Interviewer: What is the target, and where does the binder sit?

Designer: It is an SCP-2 sterol transfer family protein from Actinomycetes. A 94-residue minibinder lies against a mostly helical site, where aromatic and aliphatic side chains mix with charged ones. Every structure and outcome here is computed, and none is measured.

Interviewer: The target sequence is: MRSFTPEWAQAARAAVDAGPTRDGKLPSYWNWIDRARAGYTAVWALGVRESGVYLVLTWKDGTCAAAELTSDPSAADYVLVASQATWDELRAGADPGRVVMYRQLRLERGDVLTFFRVIYFFIESLATLSRLET

The starting binder, our first parent sequence, is: DRDEYEDILYKALSDIFGGDPKKIDAVEKSFKKLIKKWKKGDKKKKEIVLDAIALVLQIAKSRNKEIYERLLKIAKENFSPEDFKKLLEKVEGN

Predicted starting complex, target first:
């Protein structure tokens, strides 16, 4: 399944909504994610720098209600951008936490405090997206 | 273009998340800078920056017990007992 296609966006919505396979972490980690996700309402735009294409994920009350592709992320609460090479590295198994924290996928627009309050929820969603790019 | 406290917060969190034990001093420095921003802020700014301080403690608690304990000691030394209690309530999600 090729990333940043309509088919991939539809699969992405369903996968992040279902949530990650809960393996390899302590229960407290998943409890944090559950608390962060409960009632969560926001819009994420995740983009490719070179193409200017964004996956827009809409969260409503803790569910991923929609996923769309756009060249205009202006409606998003958080806009994160990475190079195509970074997206390729994520597909190849790069650590999503490091990719976010070292600004390879960089928060270009959006409130830093509220974004990092849900950071583990975001990282696990990113990991889920990365596994779909096979 | 970001507010100064956001840059400090982003750096503190990145250093904690990276897990390098040699970064403990850098994390403490960033944490102290946030406390200074809190002390100098007006009422609205103090609330926002206190939330940032609480988040640094939350992430440290989840990632590195040694960093968490050191930051908690710094907070106890720099906040009144009343403000420290308020901070801990935010760390616990109250």

The first step mutates the binder with I59V. What happens?

Designer: Binder Ile59, in helix 3, rests against target Trp32 and Tyr120. The mutation is predicted to be damaging and is dropped. Valine hardly reaches either ring, so the missing methyl group probably matters.

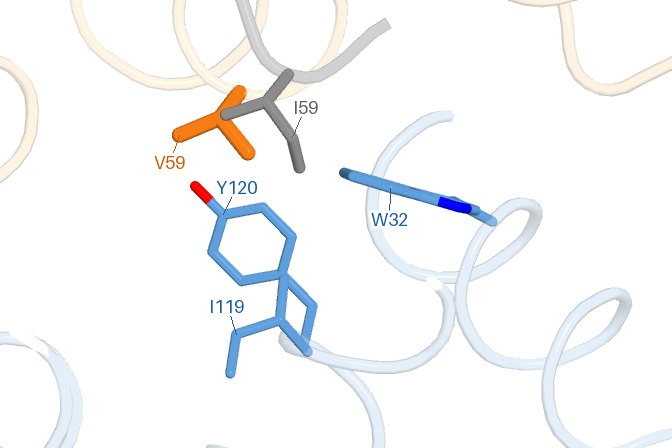
I59V beside target Trp32 and Tyr120, with the old side chain gray, the new one orange and target residues blue. Each close-up shows one of several predicted models, with close polar atoms joined by dashes; the text goes by what most predictions agree on, which may be fewer bonds.

Interviewer: What about F17Y+Q58K?

Designer: Phe17, in binder helix 1, contacts target Gly97, Met101, Tyr120 and Ile123, while Gln58 in helix 3 meets target Trp32. The pair comes out ahead in the prediction and becomes the parent sequence. Tyr17 keeps those contacts except Tyr120, Lys58 stays on Trp32, and binder Tyr10 gains a hydrogen bond to the target's Leu107 backbone. This step cannot credit either mutation alone.

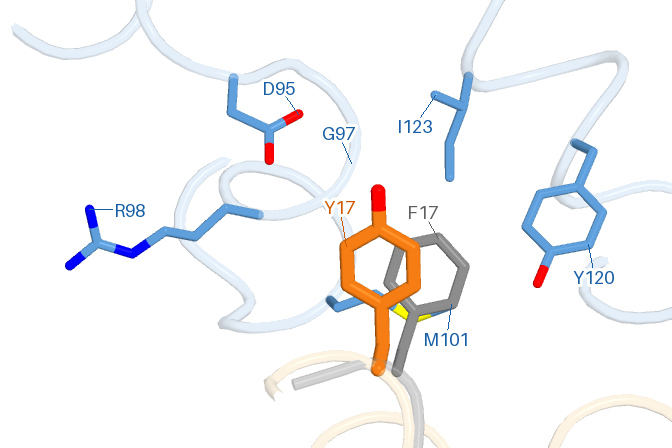
F17Y among target Gly97, Met101, Tyr120 and Ile123.

Interviewer: How does Y17W+I48K fare?

Designer: Tyr17 covers target Gly97, Met101 and Ile123, and Ile48 in helix 3 only grazes target Leu113. The calculation favors the pair, and both are carried forward. Trp17 adds contacts with target Arg98 and Tyr120 and a hydrogen bond to Asp95, while Lys48 settles against Leu113. The larger ring may fill this patch better, though either mutation could be responsible.

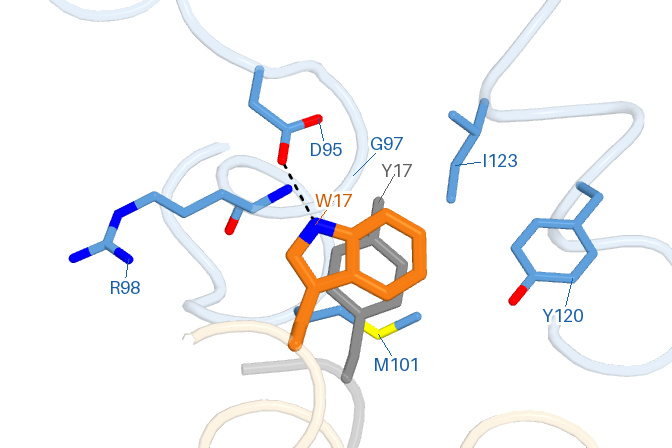
Y17W with target Asp95, Arg98, Met101 and Tyr120.

Interviewer: And S14A+I59V?

Designer: Ser14 in helix 1 touches target Met101 and Tyr102, and Ile59 meets target Trp32 and Tyr120. Together the mutations are predicted to be tolerated, without gain, so the parent sequence stays. Ala14 retains a backbone hydrogen bond to Tyr102, which needs no hydroxyl. Valine again makes little contact, and why it costs nothing here is unclear.

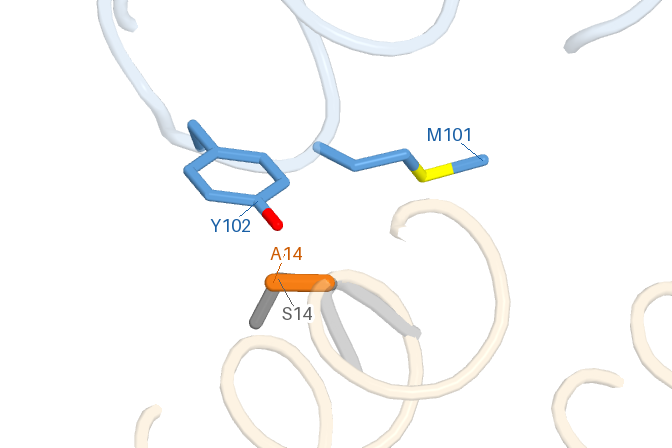
S14A beside target Met101 and Tyr102.

Interviewer: What does S62F do?

Designer: Ser62 in helix 3 hydrogen-bonds to target Tyr120. Replacing it is predicted to be harmless, but is not adopted. Phenylalanine loses that bond and spreads over target Ser28, Tyr29, Trp32 and Tyr120, perhaps an even trade of polar contact for buried surface.

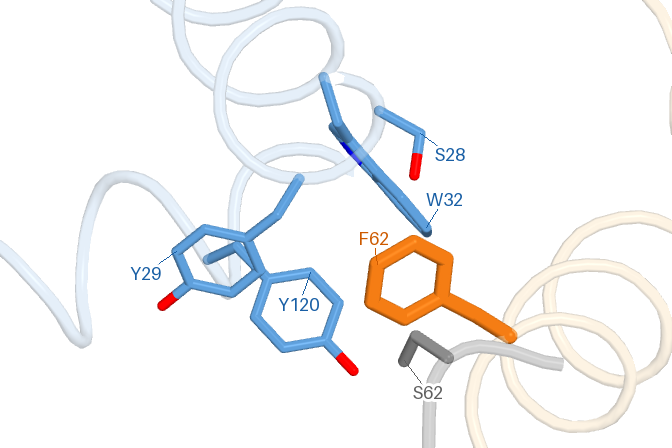
S62F with target Ser28, Tyr29, Trp32 and Tyr120.

Interviewer: What comes of R2K+K58E?

Designer: Arg2, in the binder's opening loop, has no consistent partner here, and Lys58 lies on target Trp32. The prediction is about level, and the parent sequence stands. Lys2 is also unengaged, while Glu58 hydrogen-bonds to Trp32, suggesting that position 58 need not be positive.

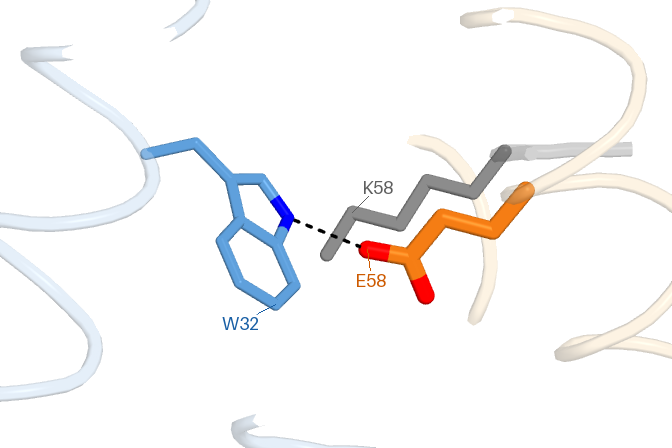
K58E beside target Trp32.

Interviewer: And K58Q alone?

Designer: That returns the lysine on target Trp32 to the original glutamine. It comes out behind in the prediction, so lysine stays. Gln58 still touches Trp32, leaving no local explanation, although contacts shift elsewhere and binder Asp7 loses a salt bridge to target Arg103.

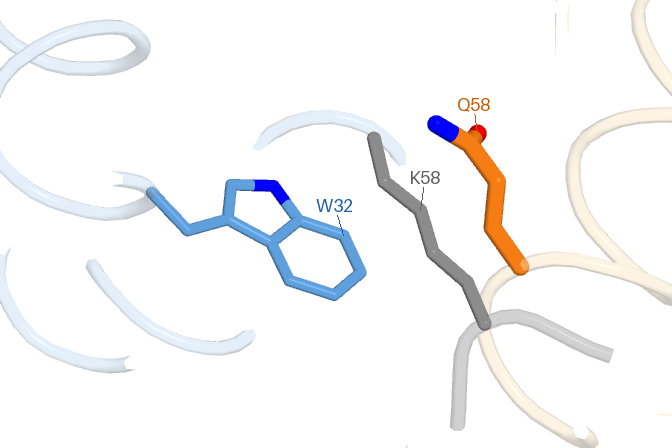
K58Q beside target Trp32.

Interviewer: What happens with Y10E?

Designer: Tyr10 in helix 1 leans on target Arg103 and Phe116. The mutation is predicted to stabilize the complex and joins the parent sequence. Glu10 touches the same residues, and binder Arg2 regains its hydrogen bond to the target's Leu107 backbone. A negative charge near Arg103 plausibly helps, although no salt bridge between them is modelled.

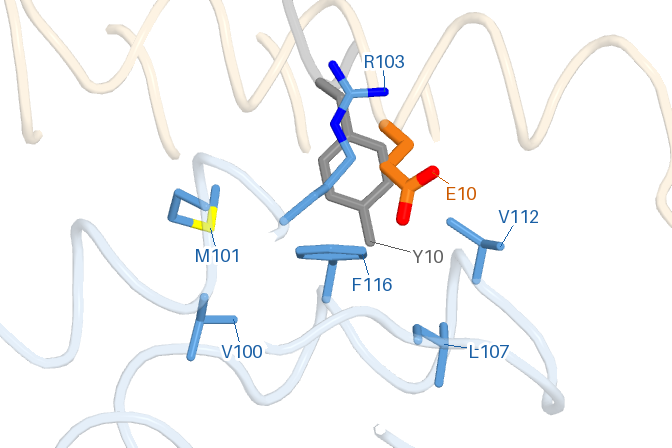
Y10E with target Arg103, Leu107, Val112 and Phe116.

Interviewer: How about W17Y+L55I?

Designer: Trp17 spans target Gly97, Met101, Tyr120 and Ile123, and Leu55 in helix 3 meets target Phe116 and Arg117. The pair is disfavored by the calculation and set aside. Ile55 keeps both partners, while Tyr17 touches Arg98 but loses Tyr120 and Ile123. Reduced coverage may contribute, but the mutations are not separated here.

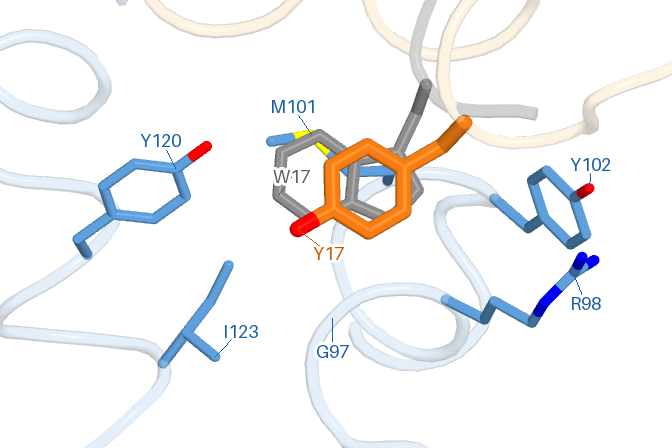
W17Y among target Arg98, Met101, Tyr120 and Ile123.

Interviewer: And D51E+L55I?

Designer: Asp51 in helix 3 touches target Leu113 and forms a salt bridge with target Arg117, which Leu55 contacts along with Phe116. This step is predicted to be neutral and is not kept. Glu51 preserves the bridge and lies along Arg117, while Ile55 retains only Phe116. Apparently either acid can serve.

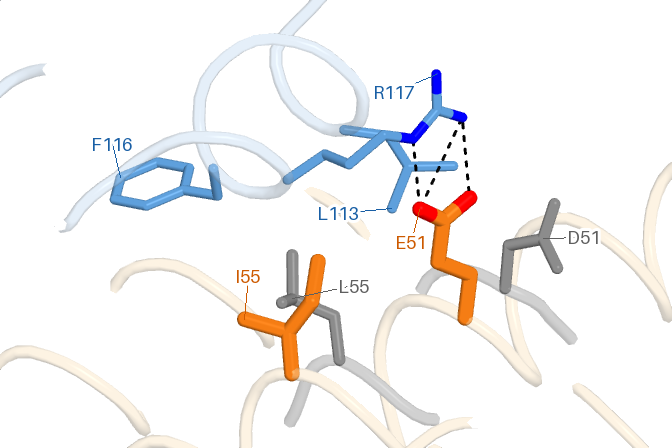
D51E+L55I with target Leu113, Phe116 and Arg117.

Interviewer: What does I59V+S62F give?

Designer: Ile59 sits against target Trp32 and Tyr120, and Ser62 hydrogen-bonds to that tyrosine. The combination is predicted to destabilize the complex greatly and is rejected. Phe62 reaches target Ser28, Tyr29, Trp32 and Tyr120, but the bond is gone and Val59 makes only glancing contact. Weakening both original holds on Tyr120 may be more than the new ring can offset.

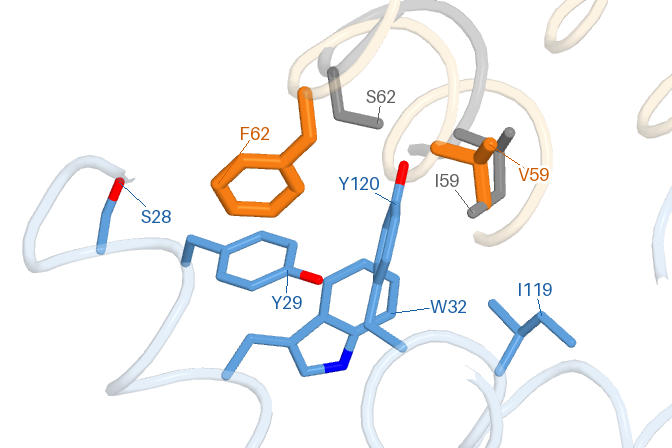
I59V+S62F with target Tyr29, Trp32 and Tyr120.

Interviewer: And I59V by itself, in the current parent sequence?

Designer: Ile59 still bridges target Trp32 and Tyr120. Shortening it is predicted to be harmful, so isoleucine remains. Valine just brushes the rings and no other contact changes, which points to lost local packing.

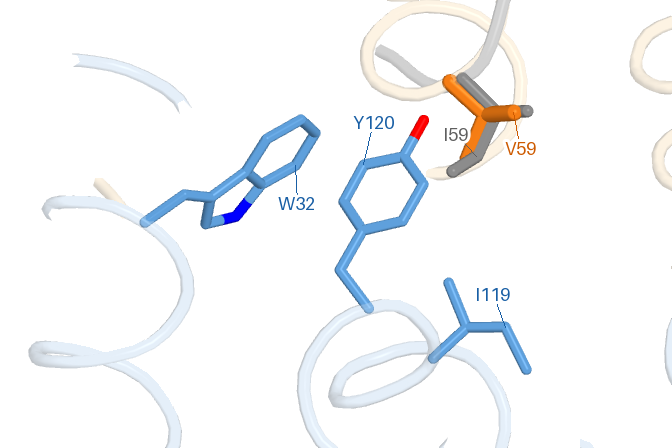
I59V with target Trp32, Ile119 and Tyr120.

Interviewer: What about E6K?

Designer: Glu6 in helix 1 lies near the like-charged target Asp111, touches target Val112 and hydrogen-bonds to its backbone. Lysine comes out far behind in the prediction and is discarded. It forms a salt bridge with Asp111, but the backbone bond disappears, as do binder Arg2's contacts. Lysine's side chain cannot accept a hydrogen bond, and that role seems to outweigh the charge pairing.

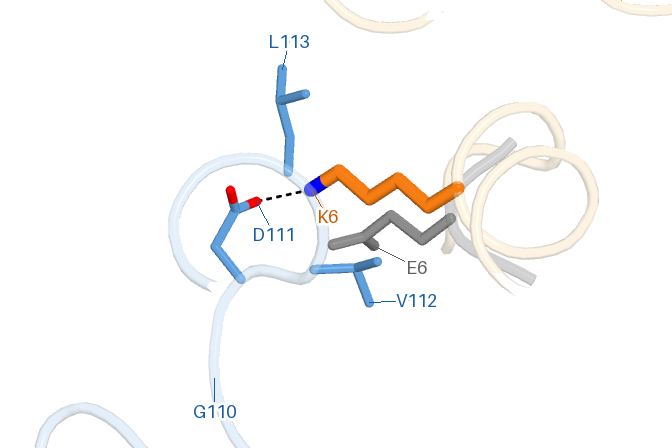
E6K beside target Asp111 and Val112.

Interviewer: How does E10K turn out?

Designer: Glu10 rests on target Arg103 and Phe116. The calculation strongly disfavors the reversal, and glutamate stays. Lys10 leaves Arg103 for target Val112 while keeping Phe116, and binder Arg2 and Glu6 lose their bonds to the target backbone. Repulsion from Arg103 would fit glutamate beating both tyrosine and lysine.

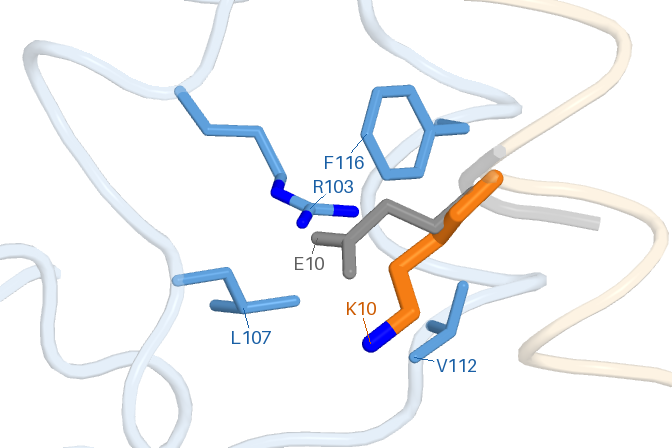
E10K with target Arg103, Val112 and Phe116.

Interviewer: And L13F+L55M?

Designer: Leu13 in helix 1 and Leu55 both touch target Phe116, with Leu55 also on Arg117. The pair is predicted to be very damaging, so both leucines stay. Phe13 and Met55 keep those partners, and Met55 adds target Leu113, but binder Leu9 loses Leu113 and Glu10 loses Phe116. Either replacement might be crowding its neighbors.

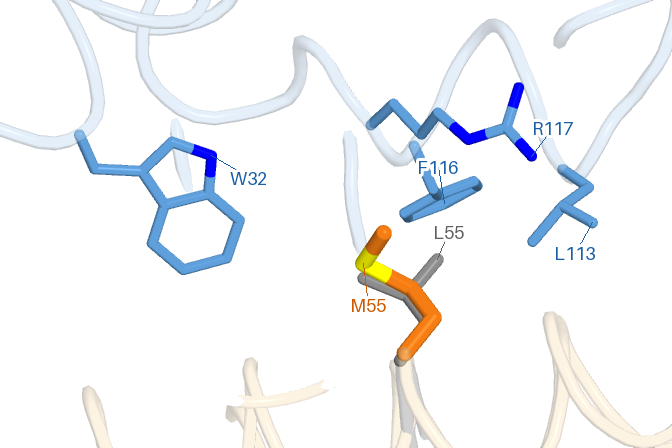
L55M with target Leu113, Phe116 and Arg117.

Interviewer: What comes of D1S+W17Y?

Designer: Asp1, at the binder's tip, has no lasting contact, while Trp17 covers target Gly97, Met101, Tyr120 and Ile123. The step is predicted to be tolerated, leaving the parent sequence unchanged. Ser1 stays free, and Tyr17 again trades Tyr120 and Ile123 for Arg98. That trade alone therefore seems insufficient to explain the W17Y+L55I result.

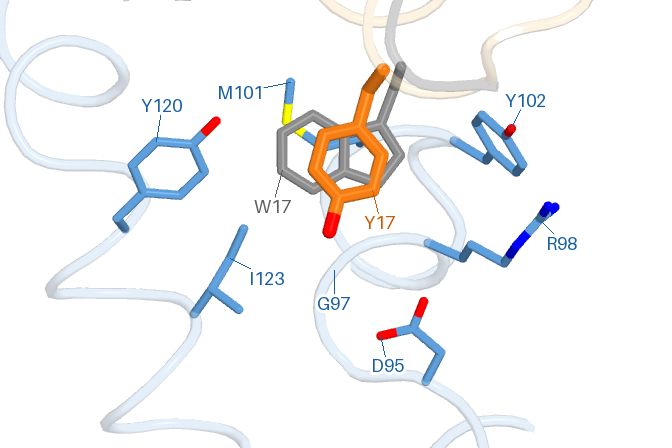
W17Y with target Gly97, Arg98, Met101 and Tyr120.

Interviewer: What about R2Y+L55M?

Designer: Arg2 touches target Val112 and bonds to the Leu107 backbone, and Leu55 lies on target Phe116 and Arg117. The pair is predicted to be very harmful and is dropped. Both replacements keep those contacts, yet binder Glu6 loses its Val112 bond and Glu10 leaves target Arg103. Met55 is suspect, being shared with another large setback, but neither step isolates it.

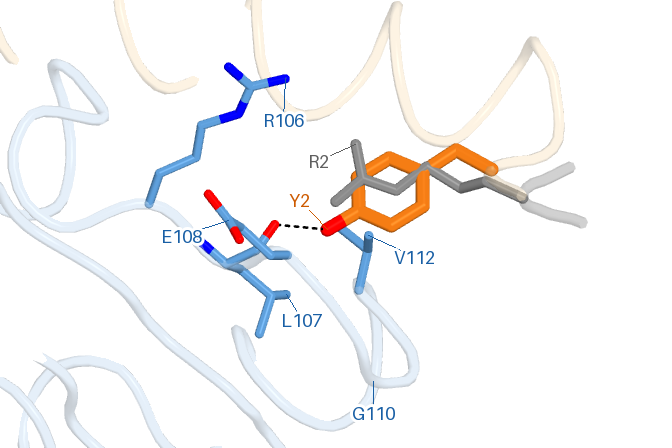
R2Y beside target Leu107, Gly110 and Val112.

Interviewer: And W17Y+G18K?

Designer: Trp17 occupies its patch around target Met101, and Gly18, in the following binder loop, makes a backbone hydrogen bond to target Tyr102. The calculation shows no real preference, so the parent sequence holds. Tyr17 loses Tyr120 and Ile123 as before, and Lys18 lies against Tyr102 without the bond. That packing may compensate.

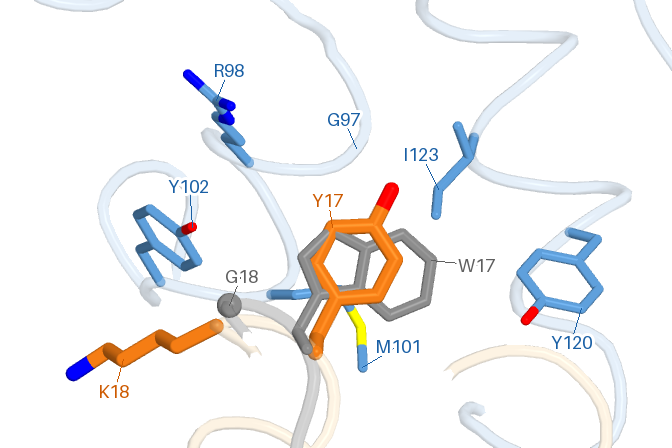
W17Y+G18K with target Met101, Tyr102, Tyr120 and Ile123.

Interviewer: How does R2L+D51N fare?

Designer: Arg2 engages target Leu107 and Val112, while Asp51 touches target Leu113 and pairs with Arg117. This step falls far behind in the prediction and is not kept. Leu2 finds no stable partner, Asn51 reduces the salt bridge to a hydrogen bond, and binder Glu6 and Gly18 lose their hydrogen bonds. Losing either charged anchor could account for it.

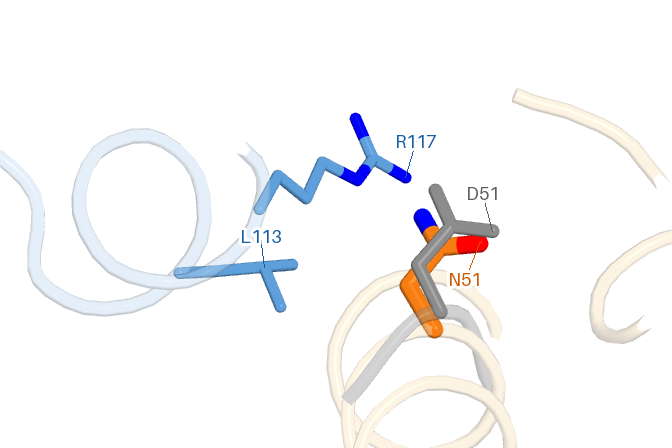
D51N beside target Leu113 and Arg117.

Interviewer: Which design is best overall?

Designer: The one carrying Y10E+F17W+I48K+Q58K. It comes out far ahead of the start in the prediction, with a confidently modelled interface, although Lys48 has no steady target contact there. Its sequence is: DRDEYEDILEKALSDIWGGDPKKIDAVEKSFKKLIKKWKKGDKKKKEKVLDAIALVLKIAKSRNKEIYERLLKIAKENFSPEDFKKLLEKVEGN

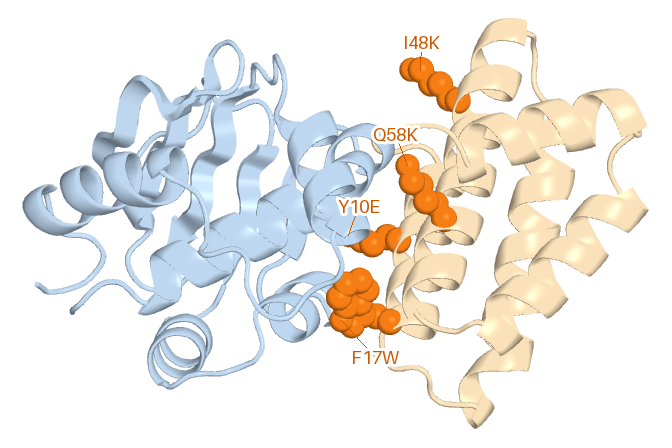
The whole final complex, with the target pale blue, the binder pale orange and side chains that differ from the start as orange spheres.

Interviewer: So what does this target want from a binder?

Designer: The predictions favor a closely fitted hydrophobic core. Binder leucines 9, 13 and 55 cover target Leu113 and Phe116, and Ile59 reaches target Trp32 and Tyr120. Position 17 suits a large aromatic against target Met101, with tryptophan retained and tyrosine sometimes equivalent. At 58, lysine is favored over glutamine beside Trp32.

Around that core, they favor polar anchors: Glu6 bonding to the target's Val112 backbone, Glu10 near target Arg103, and an acid at 51 for target Arg117. Binder Arg2 and Ser62 add hydrogen bonds to target Leu107 and Tyr120, respectively.

They disfavor lysine at 6 or 10 and, usually, valine at 59, especially alongside Phe62. L13F+L55M, R2Y+L55M and R2L+D51N are also predicted to be worth avoiding, though the blame within each pair is unresolved.